The target was bacterial isopentenyl-diphosphate Delta-isomerase.

Target sequence: MLETVILVDEKDHPFGTQEKLAAHTIPQRHRAFSVFIFNTQGETLIQRRALGKYHSPGLWANSCCGHPRPGEKVDLAASRRLHEELGFTCPLSPLTTVCYTLKLEKNMWELEYTHVFKGTYEGAIEPNPEEVCEMKWVPPETLRRDVLAHPTHYARWFRLYVLKHFEDIFGSAYLAGSSRI

Starting minibinder sequence: QEPDARKATEEETEEMIEKFLALYEQFKVSPANPGFANMTAKEFVDFFMKQNSEILEFFPGDFEEQLRRRVQ

Here is the predicted structure of the unmutated complex.
Amino acid sequence: MLETVILVDEKDHPFGTQEKLAAHTIPQRHRAFSVFIFNTQGETLIQRRALGKYHSPGLWANSCCGHPRPGEKVDLAASRRLHEELGFTCPLSPLTTVCYTLKLEKNMWELEYTHVFKGTYEGAIEPNPEEVCEMKWVPPETLRRDVLAHPTHYARWFRLYVLKHFEDIFGSAYLAGSSRI
Amino acid sequence: QEPDARKATEEETEEMIEKFLALYEQFKVSPANPGFANMTAKEFVDFFMKQNSEILEFFPGDFEEQLRRRVQ
């Protein structure tokens, strides 16, 4: 069960299930989630993926990502995985959805329909060392500039989020001082 | 997003076709994917290509044609 993903079309309609690794090697679109955590200063929490991860080891990414299990609601999956990877929970609000196709290293692919969530948190963080080797808080504009300057330090899906979906994901934090964006 | 700079080689293309054929056989018999048990090979390829059209840019322009010949 932990190794199984929900296969979806480009509109997030489920049509089957598949073993997780197989869905990335014979590429099949599947449901996913990504979590962006912010502190009260508007900085976002980024993680450096553990060196033992099968793909994108040692690269920087958003706070948490993963896949709902068959039958699992995606918001609950996001909260579950946040706790498993970072040792905390907080209220998560949906921000947007992103449907993308990316080729990764080692002949892997990500074809995902991804539900993007936002949460605010400032407490203790206890990263799972099997998943995360480093963490930091970074202002969104600083992050965007660094992704542009050093793209190979970042996971490919994270580059896509930062460069192609910046306003949808970071706009409220970036524009938090504005009355109505 | 930035894909890798190169396209698939002939060997990588053949490997993907072989993996796809194995996937087709797996889907035909899997209880987890019952809607596929009655699909013809043509219908399965049509469905897969519709769901994954963006991957075609990484393979030769005749990839879909090659695959259809192999599933018959």
């Amino acid at each position: 069960m932990l190794e199984t993903v929900i296969l979806v079309d480009e509109k997030d309609h489920p049509f089957g299930t598949q073993e997780k690794l197989a869905a990335h090697t014979i590429p099949q679109r599947h449901r996913a989630f990504s979590v962006f955590i912010f502190n009260t200063q508007g900085e976002t929490l980024i993680q450096r993926r553990a060196l033992g991860k099968y793909h994108s080891p040692g690269l920087w990414a958003n706070s948490c990502c993963g896949h709902p299990r068959p039958g699992e609601k995606v918001d609950l999956a996001a909260s579950r995985r946040l706790h498993e990877e970072l040792g905390f929970t907080c209220p998560l609000s949906p921000l947007t959805t992103v449907c993308y196709t990316l080729k990764l290293e080692k002949n892997m692919w990500e074809l995902e329909y991804t539900h993007v969530f936002k949460g605010t948190y400032e407490g203790a963080i206890e990263p799972n060392p099997e998943e995360v080797c480093e963490m930091k808080w970074v202002p969104p504009e600083t992050l965007r500039r660094d992704v542009l300057a050093h793209p190979t330090h970042y996971a490919r899906w994270f580059r896509l989020y930062v460069l192609k979906h910046f306003e949808d994901i970071f706009g409220s934090a970036y524009l938090a001082g504005s009355s109505r964006i | 997003q930035e894909p890798d700079a190169r396209k698939a080689t002939e060997e990588e293309t053949e490997e993907m076709i072989e993996k796809f054929l194995a996937l087709y056989e797996q889907f035909k018999v899997s209880p987890a994917n019952p809607g596929f048990a009655n699909m013809t090979a043509k219908e399965f390829v049509d469905f897969f290509m519709k769901q994954n059209s963006e991957i075609l840019e990484f393979f030769p322009g005749d990839f879909e044609e090659q695959l259809r010949r192999r599933v018959q």

All structures and binding outcomes described here were computed, and no experimental measurements support them.

The first mutant changed binder lysine 19 to phenylalanine in helix 1, where the lysine lay against target Ile26. Given this edit, predicted binding was diminished relative to the starting design, which remained the template (the best design so far, on which each mutant was built). The mutant could not be placed reliably on the target, so no contacts were available to explain the loss.

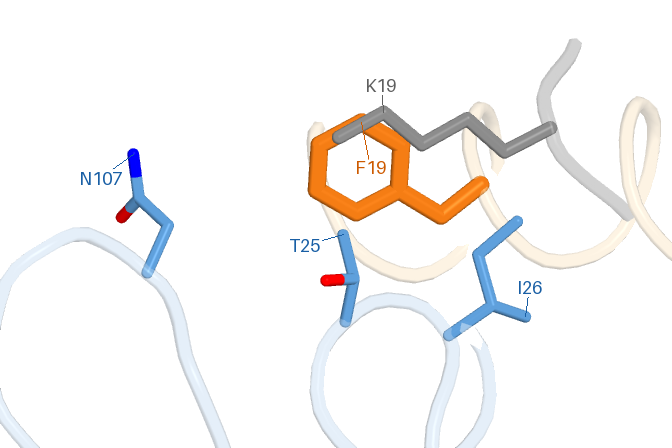
Lysine 19 to phenylalanine, with the old side chain in gray, the new one in orange, and target Thr25, Ile26 and Asn107 in blue. The close-ups each come from a single predicted structure, whose polar contacts are dashed; a bond that most other predictions lack is treated as absent in the text.

The second mutant combined phenylalanine 47 to leucine with glutamine 51 to aspartate in binder helix 2. Phe47 had rested on target Phe15, and Gln51 on target Asp9. Compared with the template, the pair produced looser predicted binding and was dropped. The bound arrangement was uncertain. Loss of aromatic packing and repulsion between the new aspartate and Asp9 were both plausible causes, but could not be separated.

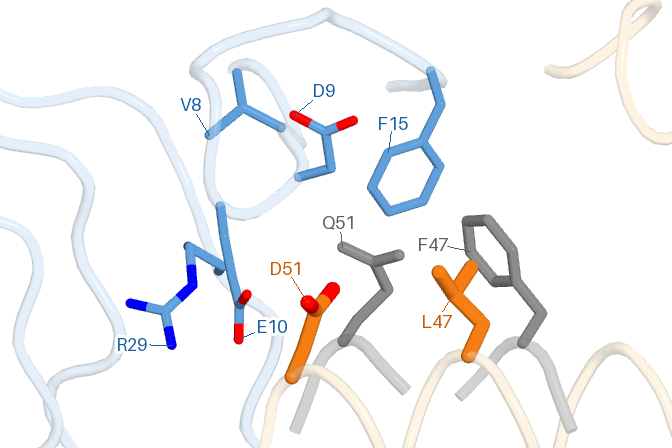
Phenylalanine 47 to leucine and glutamine 51 to aspartate, with target Asp9, Glu10, Phe15 and Arg29.

The third mutant carried aspartate 4 to phenylalanine in the binder's N-terminal loop and phenylalanine 48 to tyrosine in helix 2. Asp4 had formed a salt bridge with target Arg156, while Phe48 only grazed target Pro27 and Gln28. With both edits in place, predicted binding rose, and this mutant became the template. Phe4 found no stable partner, but Tyr48 packed against target Ile26, Pro27 and Gln28 and hydrogen-bonded to the Pro27 backbone. Binder Gln51 and Asn52 also gained hydrogen bonds to target Arg29, although Glu54 and Ile55 each gave up some contact. The added hydroxyl probably helped to seat helix 2, but this mutant did not isolate its effect.

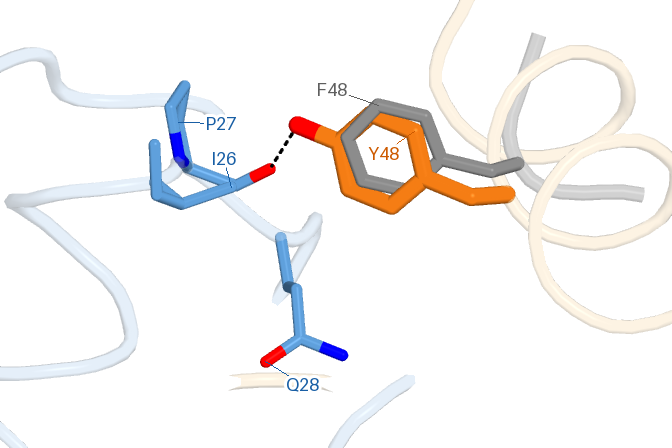
Phenylalanine 48 to tyrosine, with target Ile26, Pro27 and Gln28.

Next came phenylalanine 27 to glutamine in helix 1 and asparagine 52 to tyrosine in helix 2. Binder Phe27 had contacted target Leu7, and Asn52 had bonded to the backbone of target Arg29 while touching Leu111. Given these edits, expected binding was essentially unaltered, and the template was kept. Gln27 only brushed target Gln28, whereas Tyr52 lay against target Pro27 and Leu111 and took over the Pro27 backbone bond from binder Tyr48. Gains and losses may have cancelled.

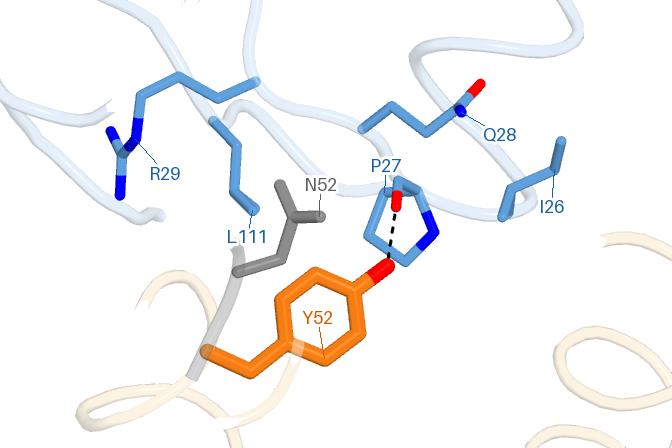
Asparagine 52 to tyrosine, with target Pro27, Gln28, Arg29 and Leu111.

The fifth mutant changed glycine 35 to isoleucine in the loop after binder helix 1, where the glycine had no persistent contact with the target. Relative to the template, this edit produced tighter modelled binding and was carried forward. Ile35 settled on target Phe15, and binder Phe27 gained contact with target Gln18. The branched side chain likely extended the hydrophobic cover that binder Phe36 and Phe47 already gave Phe15.

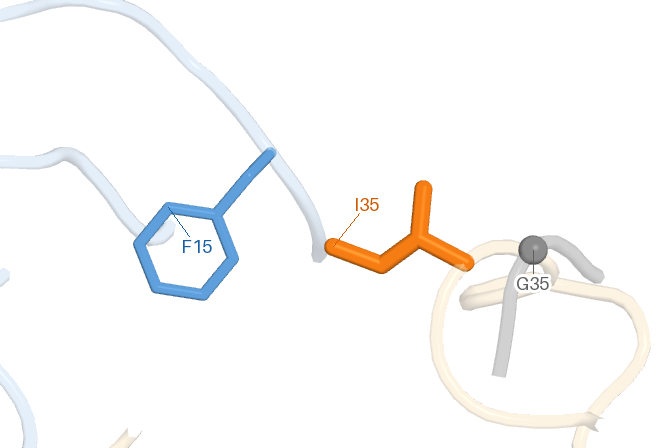
Glycine 35 to isoleucine, with target Phe15.

In the same loop, asparagine 33 to tyrosine replaced a binder residue that hydrogen-bonded to the backbone of target Thr17. With this edit in place, predicted binding fell sharply, and Asn33 was retained. No dependable model of the complex emerged. A tyrosine hydroxyl lies much farther from the main chain than an asparagine amide, so it probably could not reproduce the short link to Thr17.

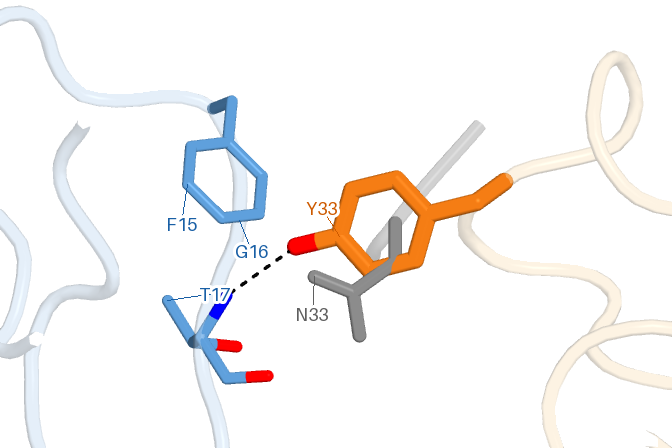
Asparagine 33 to tyrosine, with target Phe15, Gly16 and Thr17.

The seventh mutant changed phenylalanine 20 to isoleucine in binder helix 1, where the ring made only glancing contact with target Ile26. Given this edit, expected binding was improved, and Ile20 entered the template. The isoleucine was similarly peripheral to Ile26, and binder Tyr48 lost its packing against target Pro27. The contacts did not explain the gain.

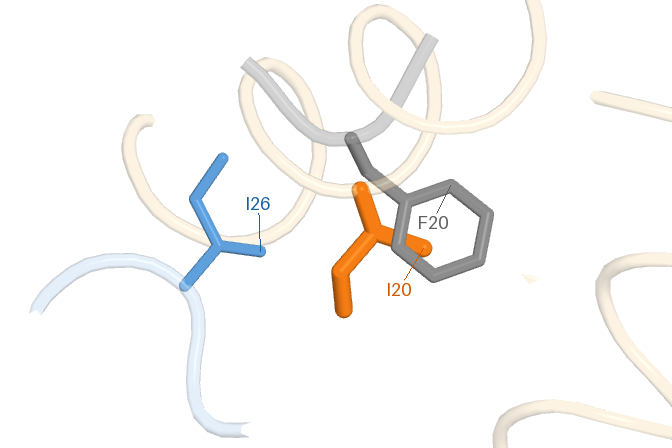
Phenylalanine 20 to isoleucine, with target Ile26.

The eighth mutant changed glutamate 54 to tyrosine in binder helix 2. In the template, Glu54 formed a salt bridge with target Arg29 and lay against Thr101 and Leu111. By comparison, the edit produced looser predicted binding and was discarded. Tyr54 preserved the packing but not the salt bridge. Binder Gln51 and Asn52 also lost their hydrogen bonds to Arg29, suggesting that the carboxylate had helped to organize the polar contacts around this arginine.

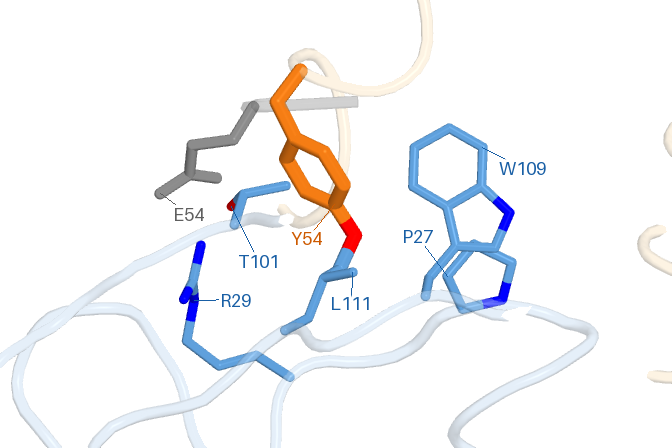
Glutamate 54 to tyrosine, with target Arg29, Thr101, Trp109 and Leu111.

The ninth mutant changed binder asparagine 52 to leucine, replacing the residue that bonded to the target Arg29 backbone and touched Leu111. With leucine in place, computed binding fell, and the template stood. Leu52 packed against target Pro27 and Leu111 without the hydrogen bond, and binder Gln51 lost its contacts with target Asp9, Phe15 and Arg29. The position appeared to prefer a side chain able to bond to target backbone, as both asparagine and the earlier tyrosine had done.

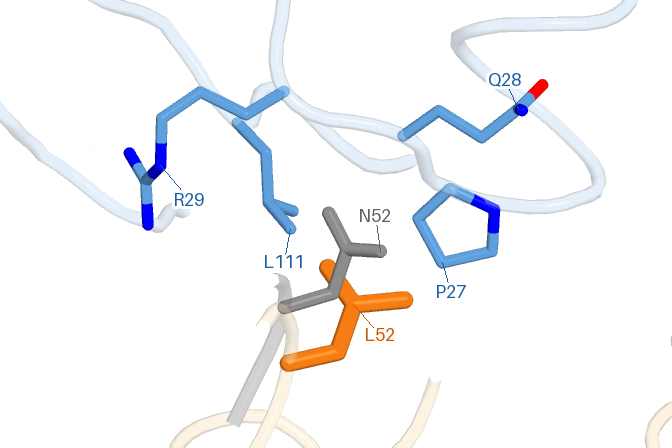
Asparagine 52 to leucine, with target Pro27, Gln28, Arg29 and Leu111.

The tenth mutant paired phenylalanine 47 to asparagine with phenylalanine 58 to tryptophan in binder helix 2. Phe47 had covered target Phe15, and Phe58 had lain against target Lys103 and Trp109. Given these edits, expected binding was greatly diminished, and neither was kept. Trp58 retained the same partners, but Asn47 scarcely reached Phe15, and binder Gln26 lost its hydrogen bond to target Gln18. Uncovering Phe15 was a plausible cause, consistent with the second mutant, although position 47 was never edited alone.

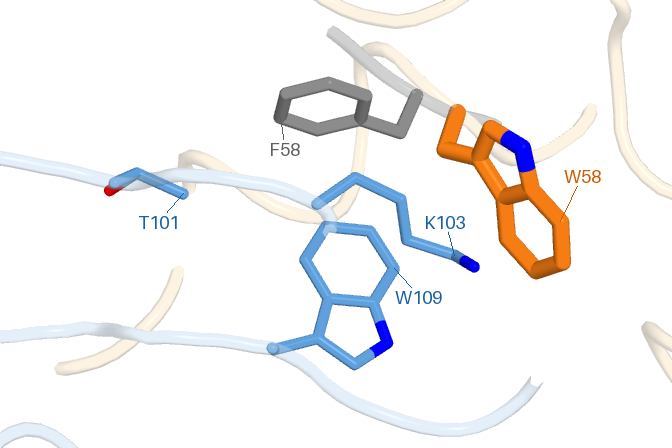
Phenylalanine 58 to tryptophan, with target Thr101, Lys103 and Trp109.

The eleventh mutant changed binder tyrosine 48 to methionine, at the helix 2 position that hydrogen-bonded to the backbone of target Pro27. Against the template, this edit produced far looser predicted binding, so Tyr48 stayed. Met48 only skimmed Pro27, and binder Gln51 and Asn52 lost the bonds to target Arg29 that had appeared alongside the tyrosine. Both methionine and the original phenylalanine lacked a hydroxyl and engaged this site poorly, which pointed to the tyrosine's hydrogen bond as an anchor.

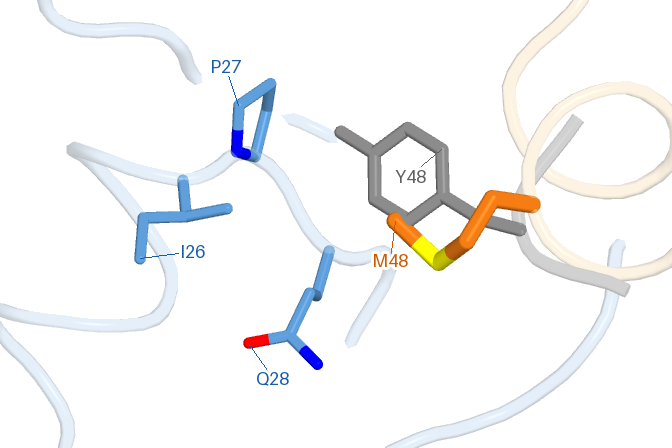
Tyrosine 48 to methionine, with target Ile26, Pro27 and Gln28.

In binder helix 1, methionine 16 to tryptophan altered a residue that nestled against target Pro27 and Trp109. With this edit in place, modelled binding fell steeply, and the template was unchanged. Trp16 reached the same partners, but binder Leu23 lost its packing with target Ile26, as did binder Gln51 with target Phe15. The bulky, rigid indole may have shifted the binder where flexible methionine had fitted easily.

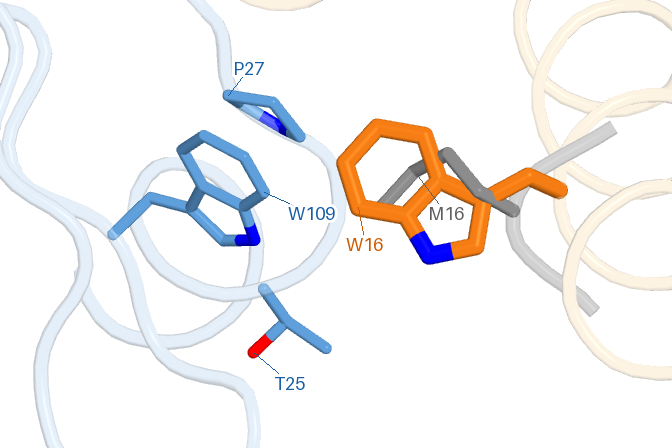
Methionine 16 to tryptophan, with target Thr25, Pro27 and Trp109.

The thirteenth mutant combined methionine 16 to lysine with asparagine 33 to threonine. Binder Met16 had contacted target Pro27 and Trp109, and Asn33 had bonded to the target Thr17 backbone. Given this pair, predicted binding was severely diminished, and both edits were dropped. The binder's placement could not be trusted. A charge at a hydrophobic site, a threonine unable to make the backbone bond, or both may have been responsible.

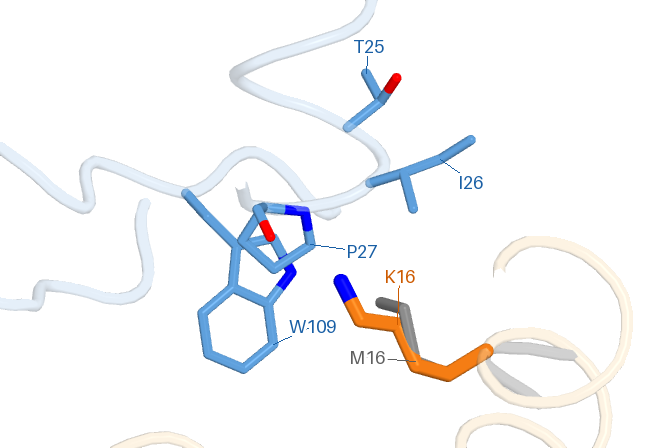
Methionine 16 to lysine, overlaid on the template's pose, with target Thr25, Ile26, Pro27 and Trp109.

The fourteenth mutant carried alanine 5 to aspartate in the N-terminal loop and phenylalanine 27 to methionine in helix 1. Binder Ala5 had no consistent partner, whereas Phe27 contacted target Leu7, Gln18 and Gln28. Compared with the template, these edits produced tighter predicted binding, and both were adopted. Asp5 formed a salt bridge with target Arg156, while Met27 made only light contact with target Leu7, Thr17, Gln18 and Gln28. Binder Glu2 also paired with target Arg156 and Arg159, and binder Phe4 met target Glu105. Charge pairing along the loop offered the likelier explanation, though neither edit was tested alone.

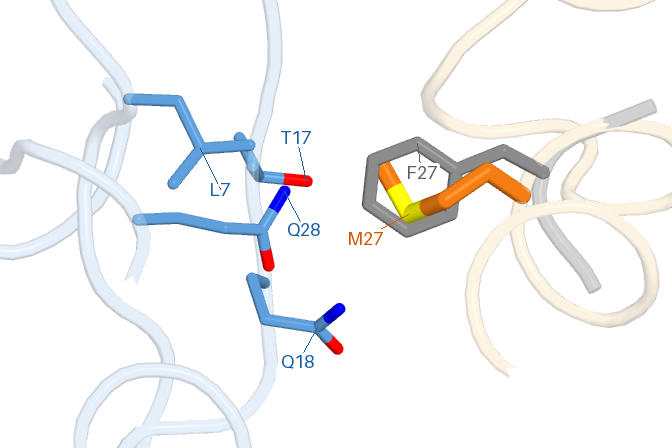
Phenylalanine 27 to methionine, with target Leu7, Thr17, Gln18 and Gln28.

The fifteenth mutant joined methionine 16 to isoleucine with lysine 19 to valine in binder helix 1. Met16 had touched target Pro27 and Trp109, and Lys19 had lain along target Ile26. With these edits in place, predicted binding fell by a wide margin, and the template was retained. Ile16 kept Pro27 but lost Trp109, while Val19 still met Ile26. Shorter reach and the lower helix propensity of beta-branched residues may both have contributed, but the share of each edit was unresolved.

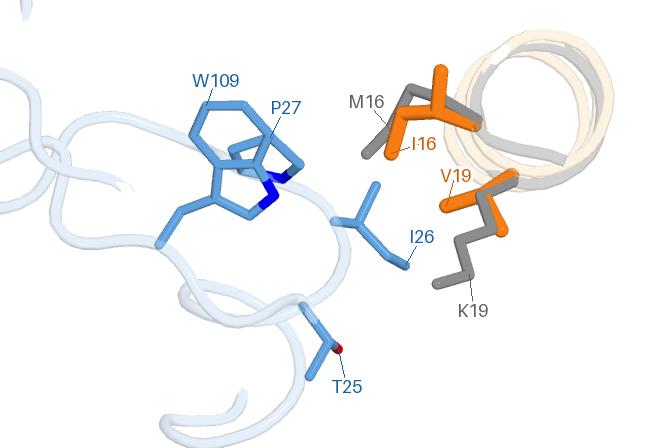
Methionine 16 to isoleucine and lysine 19 to valine, with target Thr25, Ile26, Pro27 and Trp109.

The best design overall was the fourteenth mutant, which differed from the start by Phe4, Asp5, Ile20, Met27, Ile35 and Tyr48. It was predicted to bind far better than the starting design, and its interface was modelled with confidence.

Final sequence: QEPFDRKATEEETEEMIEKILALYEQMKVSPANPIFANMTAKEFVDFYMKQNSEILEFFPGDFEEQLRRRVQ

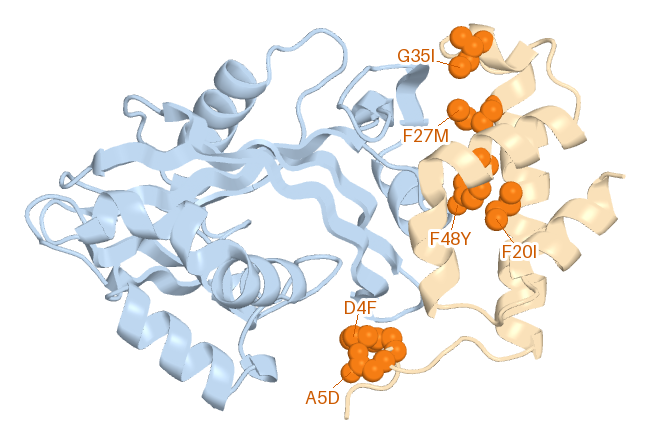
The final complex, with the target in pale blue, the binder in pale orange and side chains that differ from the start as orange spheres.

Overall, the predictions favored hydrophobic packing held in register by hydrogen bonds to the target backbone. These bonds came from binder Asn33 to target Thr17, Tyr48 to Pro27, and Asn52 to Arg29. Target Phe15 was best covered by nonpolar side chains (binder Ile35, Phe36 and Phe47). The target surface formed by Ile26, Pro27 and Trp109 suited the long, flexible binder residues Met16 and Lys19, alongside Leu23, Ile55, Phe58 and Phe59. Acidic binder residues were favored opposite target arginines, with Glu54 facing Arg29 and, less certainly, Glu2 and Asp5 facing the Arg156 and Arg159 patch.

The predictions argued against large aromatic residues at binder positions 16, 19 and 33, against removing the hydrogen-bonding groups at 48 and 52, and against losing the charge at 54. They also preferred isoleucine to phenylalanine at 20. On the evidence of paired edits only, they disfavored smaller residues at 47, lysine at 16, and beta-branched residues at 16 and 19.